# Mutations in a nanobody designed against an ABM domain-containing protein

The target was an ABM domain-containing protein from Candidatus Heimdallarchaeota archaeon LC_3.

Target sequence: MVHITISYSVEDYDKWNSTFNFHSETRKKAGCLSATVYVNPDDRNSLNILFEWDSKENFNKFLSNPELKEGMAKSGLTSQPTIKFWDLHKE

Starting nanobody, numbered sequentially along the chain: EVQLVESGGGLVQPGGSLRLSCVGSGRISDVLFMGWYRQAPGQEPEFLARILGETSTHYADSVKGRFTISRDLAKSTVYLQMDYLKPEDTAVYYCNAYILLGQSNAWGQGTQVTVSS

Here is the predicted structure of the unmutated complex.
Amino acid sequence: MVHITISYSVEDYDKWNSTFNFHSETRKKAGCLSATVYVNPDDRNSLNILFEWDSKENFNKFLSNPELKEGMAKSGLTSQPTIKFWDLHKE
Amino acid sequence: EVQLVESGGGLVQPGGSLRLSCVGSGRISDVLFMGWYRQAPGQEPEFLARILGETSTHYADSVKGRFTISRDLAKSTVYLQMDYLKPEDTAVYYCNAYILLGQSNAWGQGTQVTVSS
């Protein structure tokens, strides 16, 4: 299991959200375990998505999926995504 | 690997127009965004426009309404139509391709645009 954040901006949150939710089953079949969407409180078109995936390999494979590129075009991305991998900090 | 080659730069009078072209080769199917940047001597590079797919475009405020990005997917070519050019548009213009897997950028060699009487 890997923890991932992906940040980017979109033209219109509601358009993005509809497209994102439409593809939730496709992400699940690819290995996505959970997705939590955060928005910038000063600009709701600025997004940060916290993902859990079953593996880094399956996540990277999903990034190469042509359906993802089509979905990103339809969802109205306006910036290059920033992707970071994280470990859960335990205290 | 993705390789990019720009063309269409040159000398133009204020108020004139130019159309830049960028031809991509190599692993073009890996590219998420195509875009244009410019850099004048002694300045930071400036984002101008990017395109995702055929019609999803985004522009910097400084060029909105004057510059238009478009692409021909069959030719792996991206265009920048520049209208109502001003002396401050003088710069080297760079084509850019962003690849999501690995979060990497490919850059062309640049093409000079000079706006002067």

All structures and outcomes were computed predictions, not laboratory measurements.

## Round 1

Of the starting nanobody and its p.Phe33Gly + p.Tyr98Asn variant, the better predicted binder was the former, by far. Binder Phe33 in CDR1 had lain against target Leu77, Ser79 and Gln80, and binder Tyr98 in CDR3 against target Gln80 and Pro81. The variant could not be placed reliably, probably because removing both rings sacrificed too much contact surface.

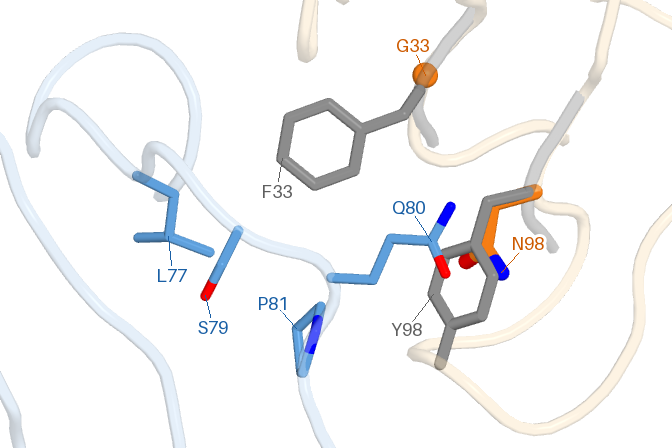
Mutations p.Phe33Gly + p.Tyr98Asn on the parent's pose, with old side chains gray, new ones orange, and target Leu77, Ser79, Gln80 and Pro81 blue. Here and below, any dashes link polar atoms that lie close in one sampled model; only those that persist from model to model count as bonds in the text.

## Round 2

With p.Tyr98Phe, predicted affinity improved over the parent sequence. The ring still met target Gln80 and Pro81 but gave up its hydrogen bond to the Pro81 backbone. That bond may not have repaid the cost of stripping water from the hydroxyl. The mutation was carried forward.

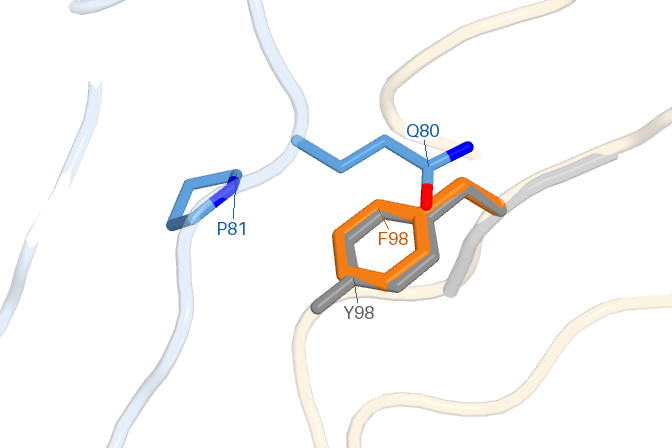
Mutation p.Tyr98Phe beside target Gln80 and Pro81.

## Round 3

For p.Leu100Met in CDR3, computed binding strength fell. Methionine kept leucine's contacts with target Leu63, Met72, Pro81 and Ile83, but binder Leu32 lost target Lys69. Branched leucine may fit this hydrophobic patch better than flexible methionine.

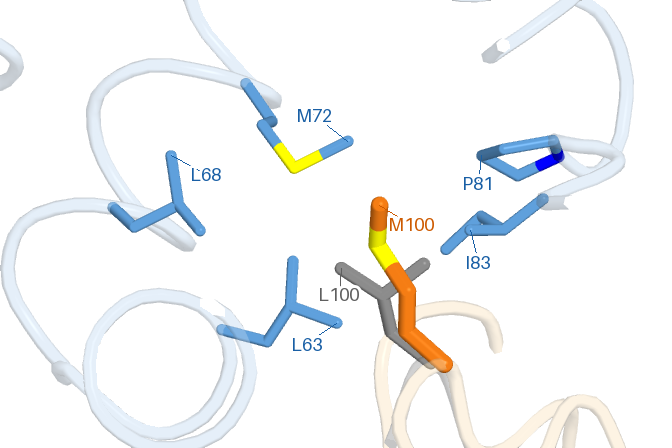
Mutation p.Leu100Met among target Leu63, Met72, Pro81 and Ile83.

## Round 4

The pair p.Ser56Asp + p.Leu101Ile greatly destabilized the modelled complex. Binder Ser56 in CDR2 had grazed target Ala73, Gly76 and Leu77, while binder Leu101 in CDR3 had rested on target Asn60 and Leu63. No dependable arrangement emerged, and this round could not separate the added charge from the altered branching.

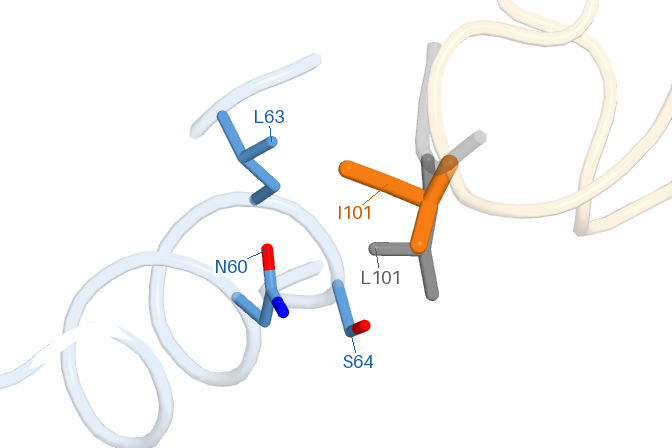
Mutation p.Leu101Ile on the parent's pose, near target Asn60, Leu63 and Ser64.

## Round 5

Predicted binding after p.Arg50Leu + p.Phe98Glu + p.Leu100Met was much weaker, and the binding geometry was uncertain. Binder Arg50 in CDR2 had touched target Ser79 and hydrogen-bonded to the target Thr78 backbone, a bond leucine's side chain cannot make. Glutamate put a charge where a ring had covered target Pro81, and Met100 had already been unfavorable alone.

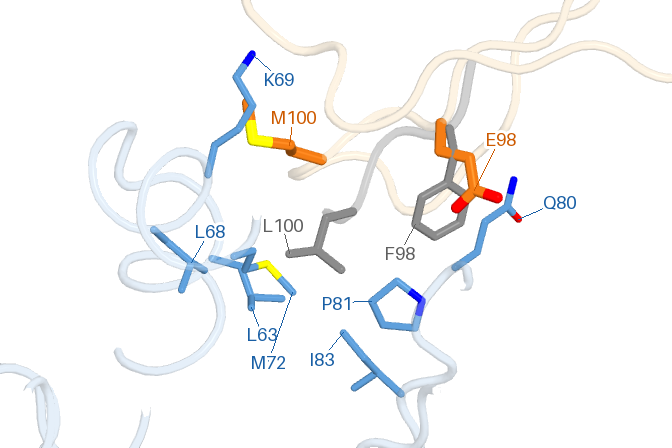
Mutations p.Phe98Glu + p.Leu100Met on the parent's pose, near target Leu63, Gln80, Pro81 and Ile83.

## Round 6

Between the parent sequence and p.Leu32Gly + p.Phe98Val, the prediction strongly favored the parent. Binder Leu32 in CDR1 had contacted target Lys69, Met72 and Pro81, sharing the proline with binder Phe98. Shrinking both residues presumably uncovered that surface, and the variant had no convincing fit.

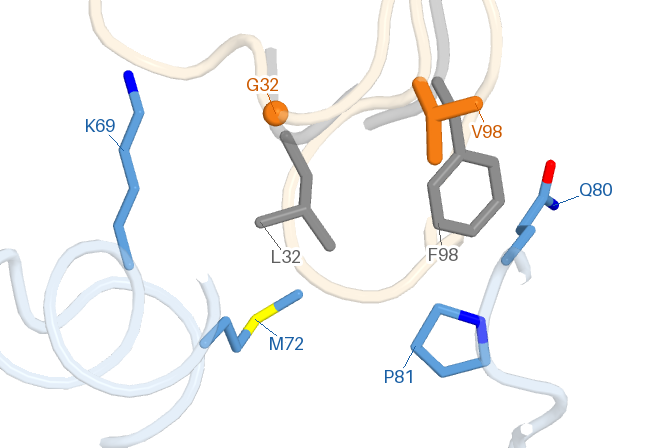
Mutations p.Leu32Gly + p.Phe98Val with target Lys69, Met72, Gln80 and Pro81.

## Round 7

With p.Leu32His + p.Arg50Tyr, expected affinity diminished versus the parent sequence. Histidine kept target Lys69 and hydrogen-bonded to the target Leu63 backbone, but left target Met72 and Pro81. Tyrosine only brushed target Thr78 and Ser79, without arginine's hydrogen bond. The new polar contact apparently did not offset these losses.

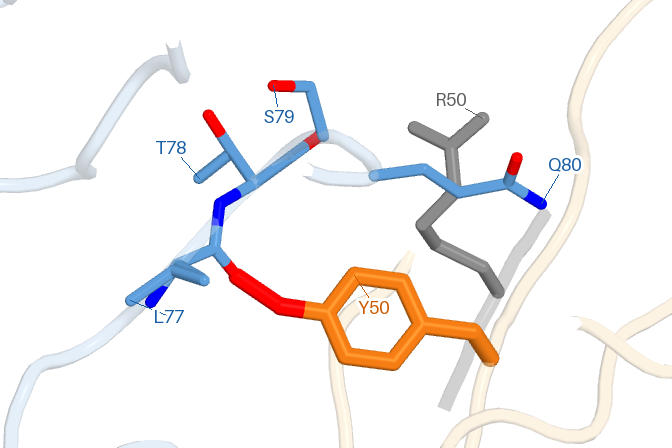
Mutation p.Arg50Tyr beside target Leu77 through Gln80.

## Round 8

For p.Ser56Asp alone, predicted binding strength dropped sharply. Serine had only skimmed target Ala73, Gly76 and Leu77, yet the variant could not be positioned with confidence. A carboxylate may be poorly tolerated near nonpolar groups and backbone carbonyls. This mutation could have accounted for round 4, leaving the effect of Ile101 unknown.

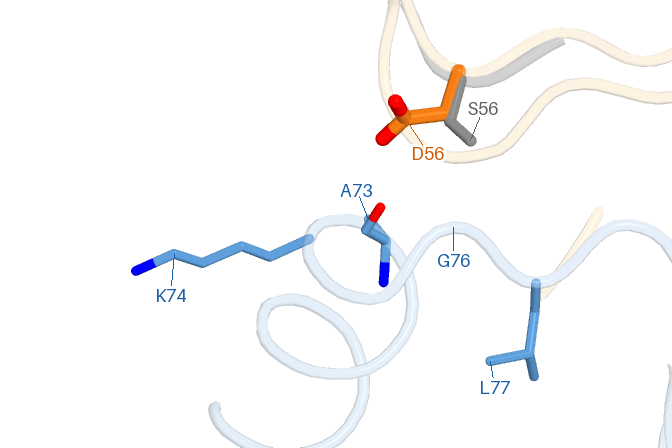
Mutation p.Ser56Asp on the parent's pose, near target Ala73, Lys74, Gly76 and Leu77.

## Round 9

The combination p.Ile28Glu + p.Leu32Phe + p.Leu52Trp destabilized the predicted complex. Binder position 28 lost a marginal contact with target Lys69, and position 32 lost target Pro81, which binder Phe33 picked up. In CDR2, Trp52 kept target Ala73 but not Met72. Tryptophan may have been too bulky, although no mutation was isolated.

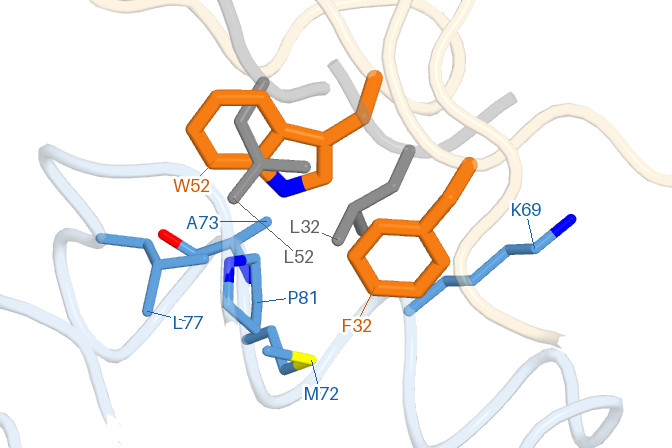
Mutations p.Leu32Phe + p.Leu52Trp with target Lys69, Met72, Ala73 and Pro81.

## Round 10

Computed binding after p.Arg50Asn + p.Leu52Phe was far weaker, with no trustworthy placement. Binder Leu52 had sat against target Met72 and Ala73. Asparagine was probably too short to reproduce arginine's bond to the target Thr78 backbone, but the two effects were not separated.

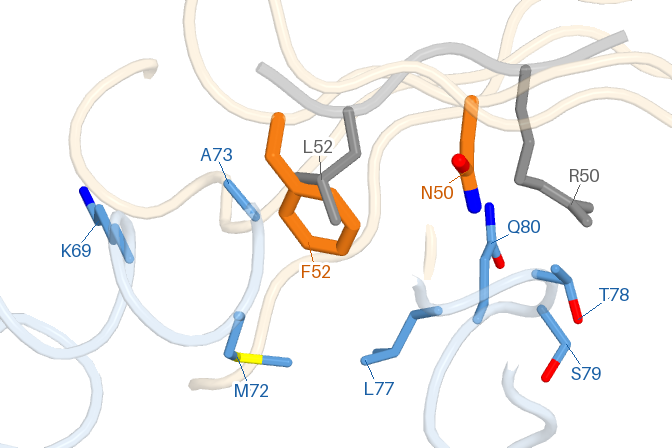
Mutations p.Arg50Asn + p.Leu52Phe with target Met72, Ala73, Thr78 and Ser79.

## Round 11

Of the parent sequence and p.His58Arg + p.Leu101Thr, the parent was the better predicted binder. Arg58 in CDR2 preserved histidine's contact with target Thr78. The smaller, polar Thr101 scarcely reached target Leu63 and Ser64, whereas leucine had leaned on target Asn60 and Leu63. Binder Phe33 also lost target Leu77, so reduced packing was a plausible cause.

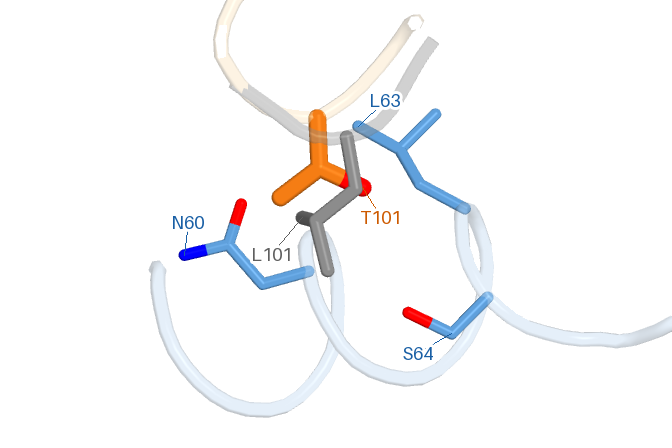
Mutation p.Leu101Thr beside target Asn60, Leu63 and Ser64.

## Round 12

With p.Val31Ile + p.Leu52Phe, modelled affinity improved over the parent sequence. Binder Phe52 kept target Ala73 and exchanged target Met72 for Leu77, while binder Phe33 released target Leu77 and Ser79. Binder position 31 lost its backbone hydrogen bond to target Lys69. The new ring may have bridged the target's helix and loop better, though isoleucine could also have contributed. Both mutations were retained.

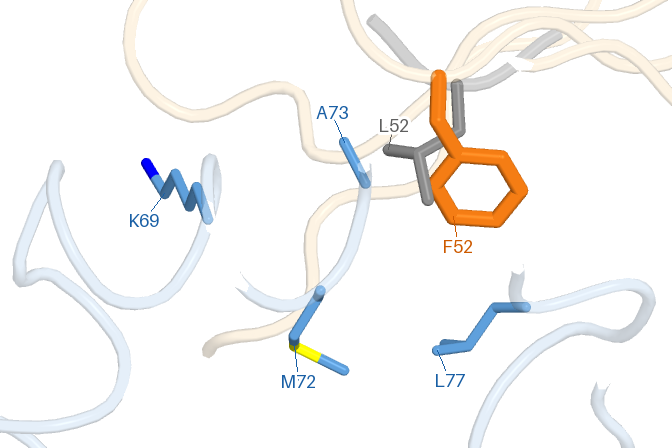
Mutation p.Leu52Phe beside target Met72, Ala73 and Leu77.

## Round 13

For p.Ser29Gln + p.Ser56Val, expected binding strength declined. Binder position 29 kept its backbone hydrogen bond to target Lys69, and position 56 still grazed target Ala73, though no longer Gly76. These small contact changes did not explain the result.

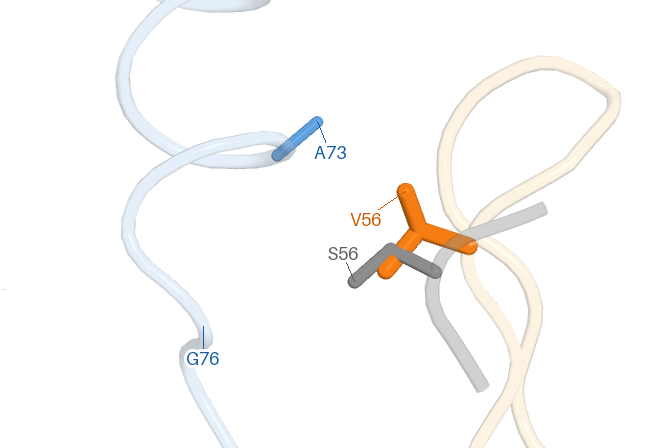
Mutation p.Ser56Val beside target Ala73 and Gly76.

## Round 14

The mutation p.His58Lys severely destabilized the computed complex, leaving its geometry unresolved. Histidine had made only glancing contact with target Thr78 in this parent, so the contacts did not account for so large an effect.

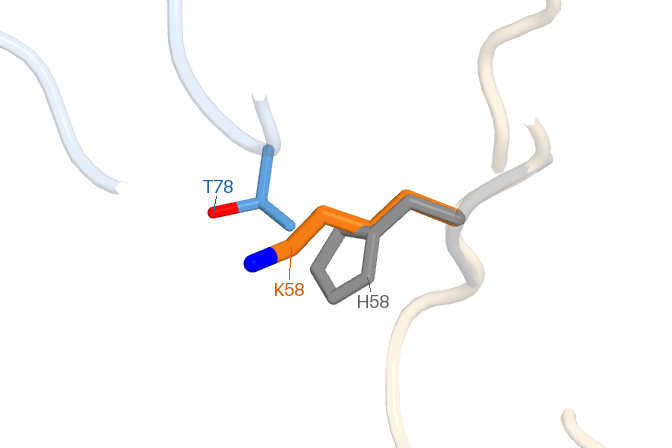
Mutation p.His58Lys on the parent's pose, near target Thr78.

## Round 15

Predicted binding after p.Leu32Phe + p.Leu101Val was stronger. Binder Phe32 kept target Lys69, Met72 and Pro81 and added Leu77. Binder position 101 shifted from target Asn60 to Leu63, and binder Phe52 gained target Thr78. The ring at 32 seemed to fill the hydrophobic surface more fully than it had with different neighbors in round 9. Both mutations were carried forward, their separate contributions unknown.

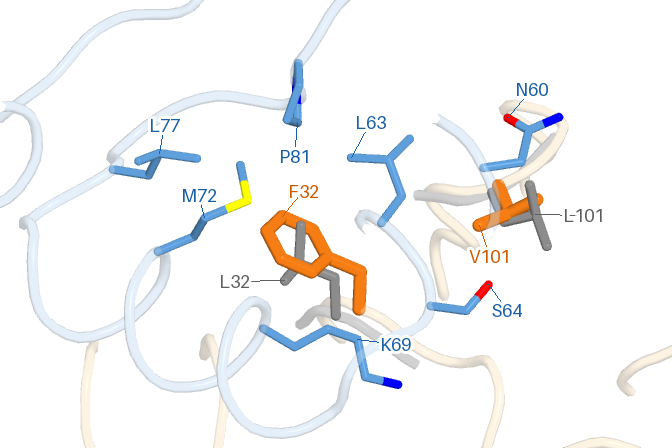
Mutations p.Leu32Phe + p.Leu101Val with target Asn60, Leu63, Met72, Leu77 and Pro81.

## Round 16

Between the parent sequence and p.Phe32Tyr + p.Phe33Leu, the parent was predicted to bind far better. Binder Tyr32 lost target Leu77 and Pro81, and binder Leu33 left target Gln80, only brushing Pro81. Binder Phe52 lost target Thr78. The hydroxyl may have displaced the ring from its nonpolar site, while leucine offered less surface.

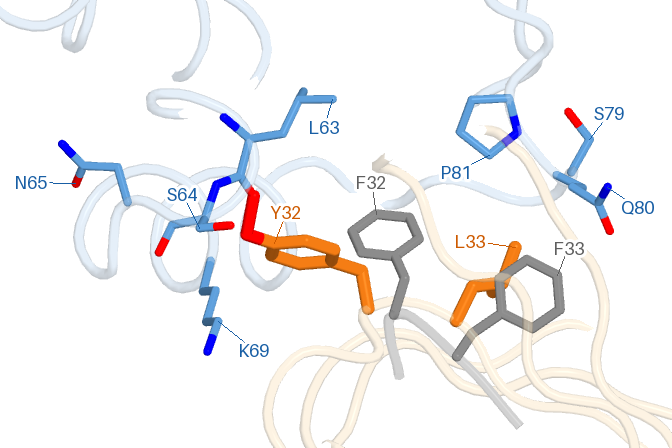
Mutations p.Phe32Tyr + p.Phe33Leu with target Leu63, Lys69, Gln80 and Pro81.

## Round 17

With p.Thr55Asp + p.Val101Leu + p.Ser104Arg, computed affinity rose above that of the parent sequence. The restored leucine moved from target Leu63 back to Asn60, and binder Ile31 gained a backbone hydrogen bond to target Lys69. Binder positions 55 and 104 made no persistent target contact before or after, so the source of the gain was unclear. All three mutations were kept.

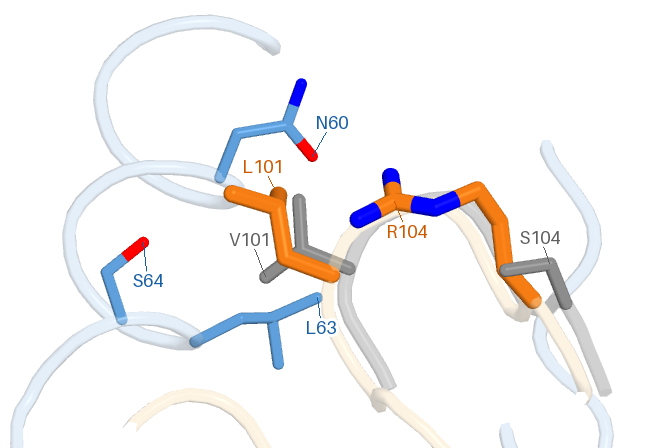
Mutations p.Val101Leu + p.Ser104Arg with target Asn60, Leu63 and Ser64.

## Round 18

For p.Ser29Arg + p.Leu100Phe + p.Asn105Gln, predicted binding strength fell steeply, and no reliable complex emerged. Binder Ser29 had bonded through its backbone to target Lys69, and binder Asn105 had hardly met target Gln80. Phenylalanine may have crowded leucine's site among target Leu63, Pro81 and Ile83, but it was not tested alone.

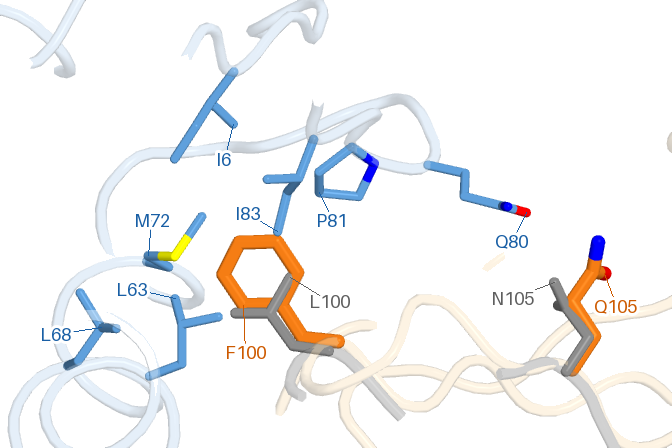
Mutations p.Leu100Phe + p.Asn105Gln with target Leu63, Gln80, Pro81 and Ile83.

## Final design and the target's preferences

The best design came from round 17 and was predicted to bind far better than the starting nanobody. It carried p.Val31Ile + p.Leu32Phe + p.Leu52Phe + p.Thr55Asp + p.Tyr98Phe + p.Ser104Arg.

Final sequence: EVQLVESGGGLVQPGGSLRLSCVGSGRISDIFFMGWYRQAPGQEPEFLARIFGEDSTHYADSVKGRFTISRDLAKSTVYLQMDYLKPEDTAVYYCNAFILLGQRNAWGQGTQVTVSS

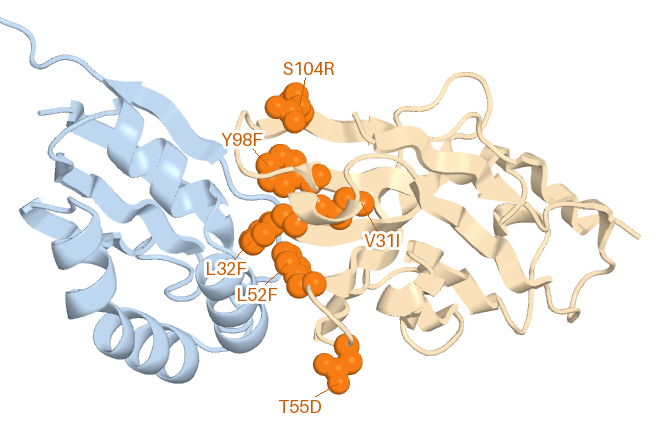
The final complex, with the target pale blue, the binder pale orange and side chains that differ from the start as orange spheres.

The predictions favored nonpolar coverage of target Leu63, Met72, Ala73, Leu77, Pro81 and Ile83. Binder Phe32, Phe52, Phe98 and Leu100 supplied it, flanked by Phe33 on target Gln80 and Leu101 on target Asn60. Within this group, only the preferences for phenylalanine over tyrosine at 98 and leucine over methionine at 100 rested on single mutations.

Around this core, the favored design hydrogen-bonded to the target backbone, with binder Arg50, Ser56 and Gln103 reaching target Thr78, Ala73 and Ile83, respectively. The binder backbone at 29 and 31 held target Lys69, and binder His58 lay against target Thr78.

The predictions strongly disfavored aspartate at binder position 56 and lysine at 58, despite the light contacts there. With less certainty, combined mutations argued against replacing Arg50, shrinking the side chains at 32, 33 or 98, adding polarity at 32, 98 or 101, and introducing Trp52, Val56 or Phe100.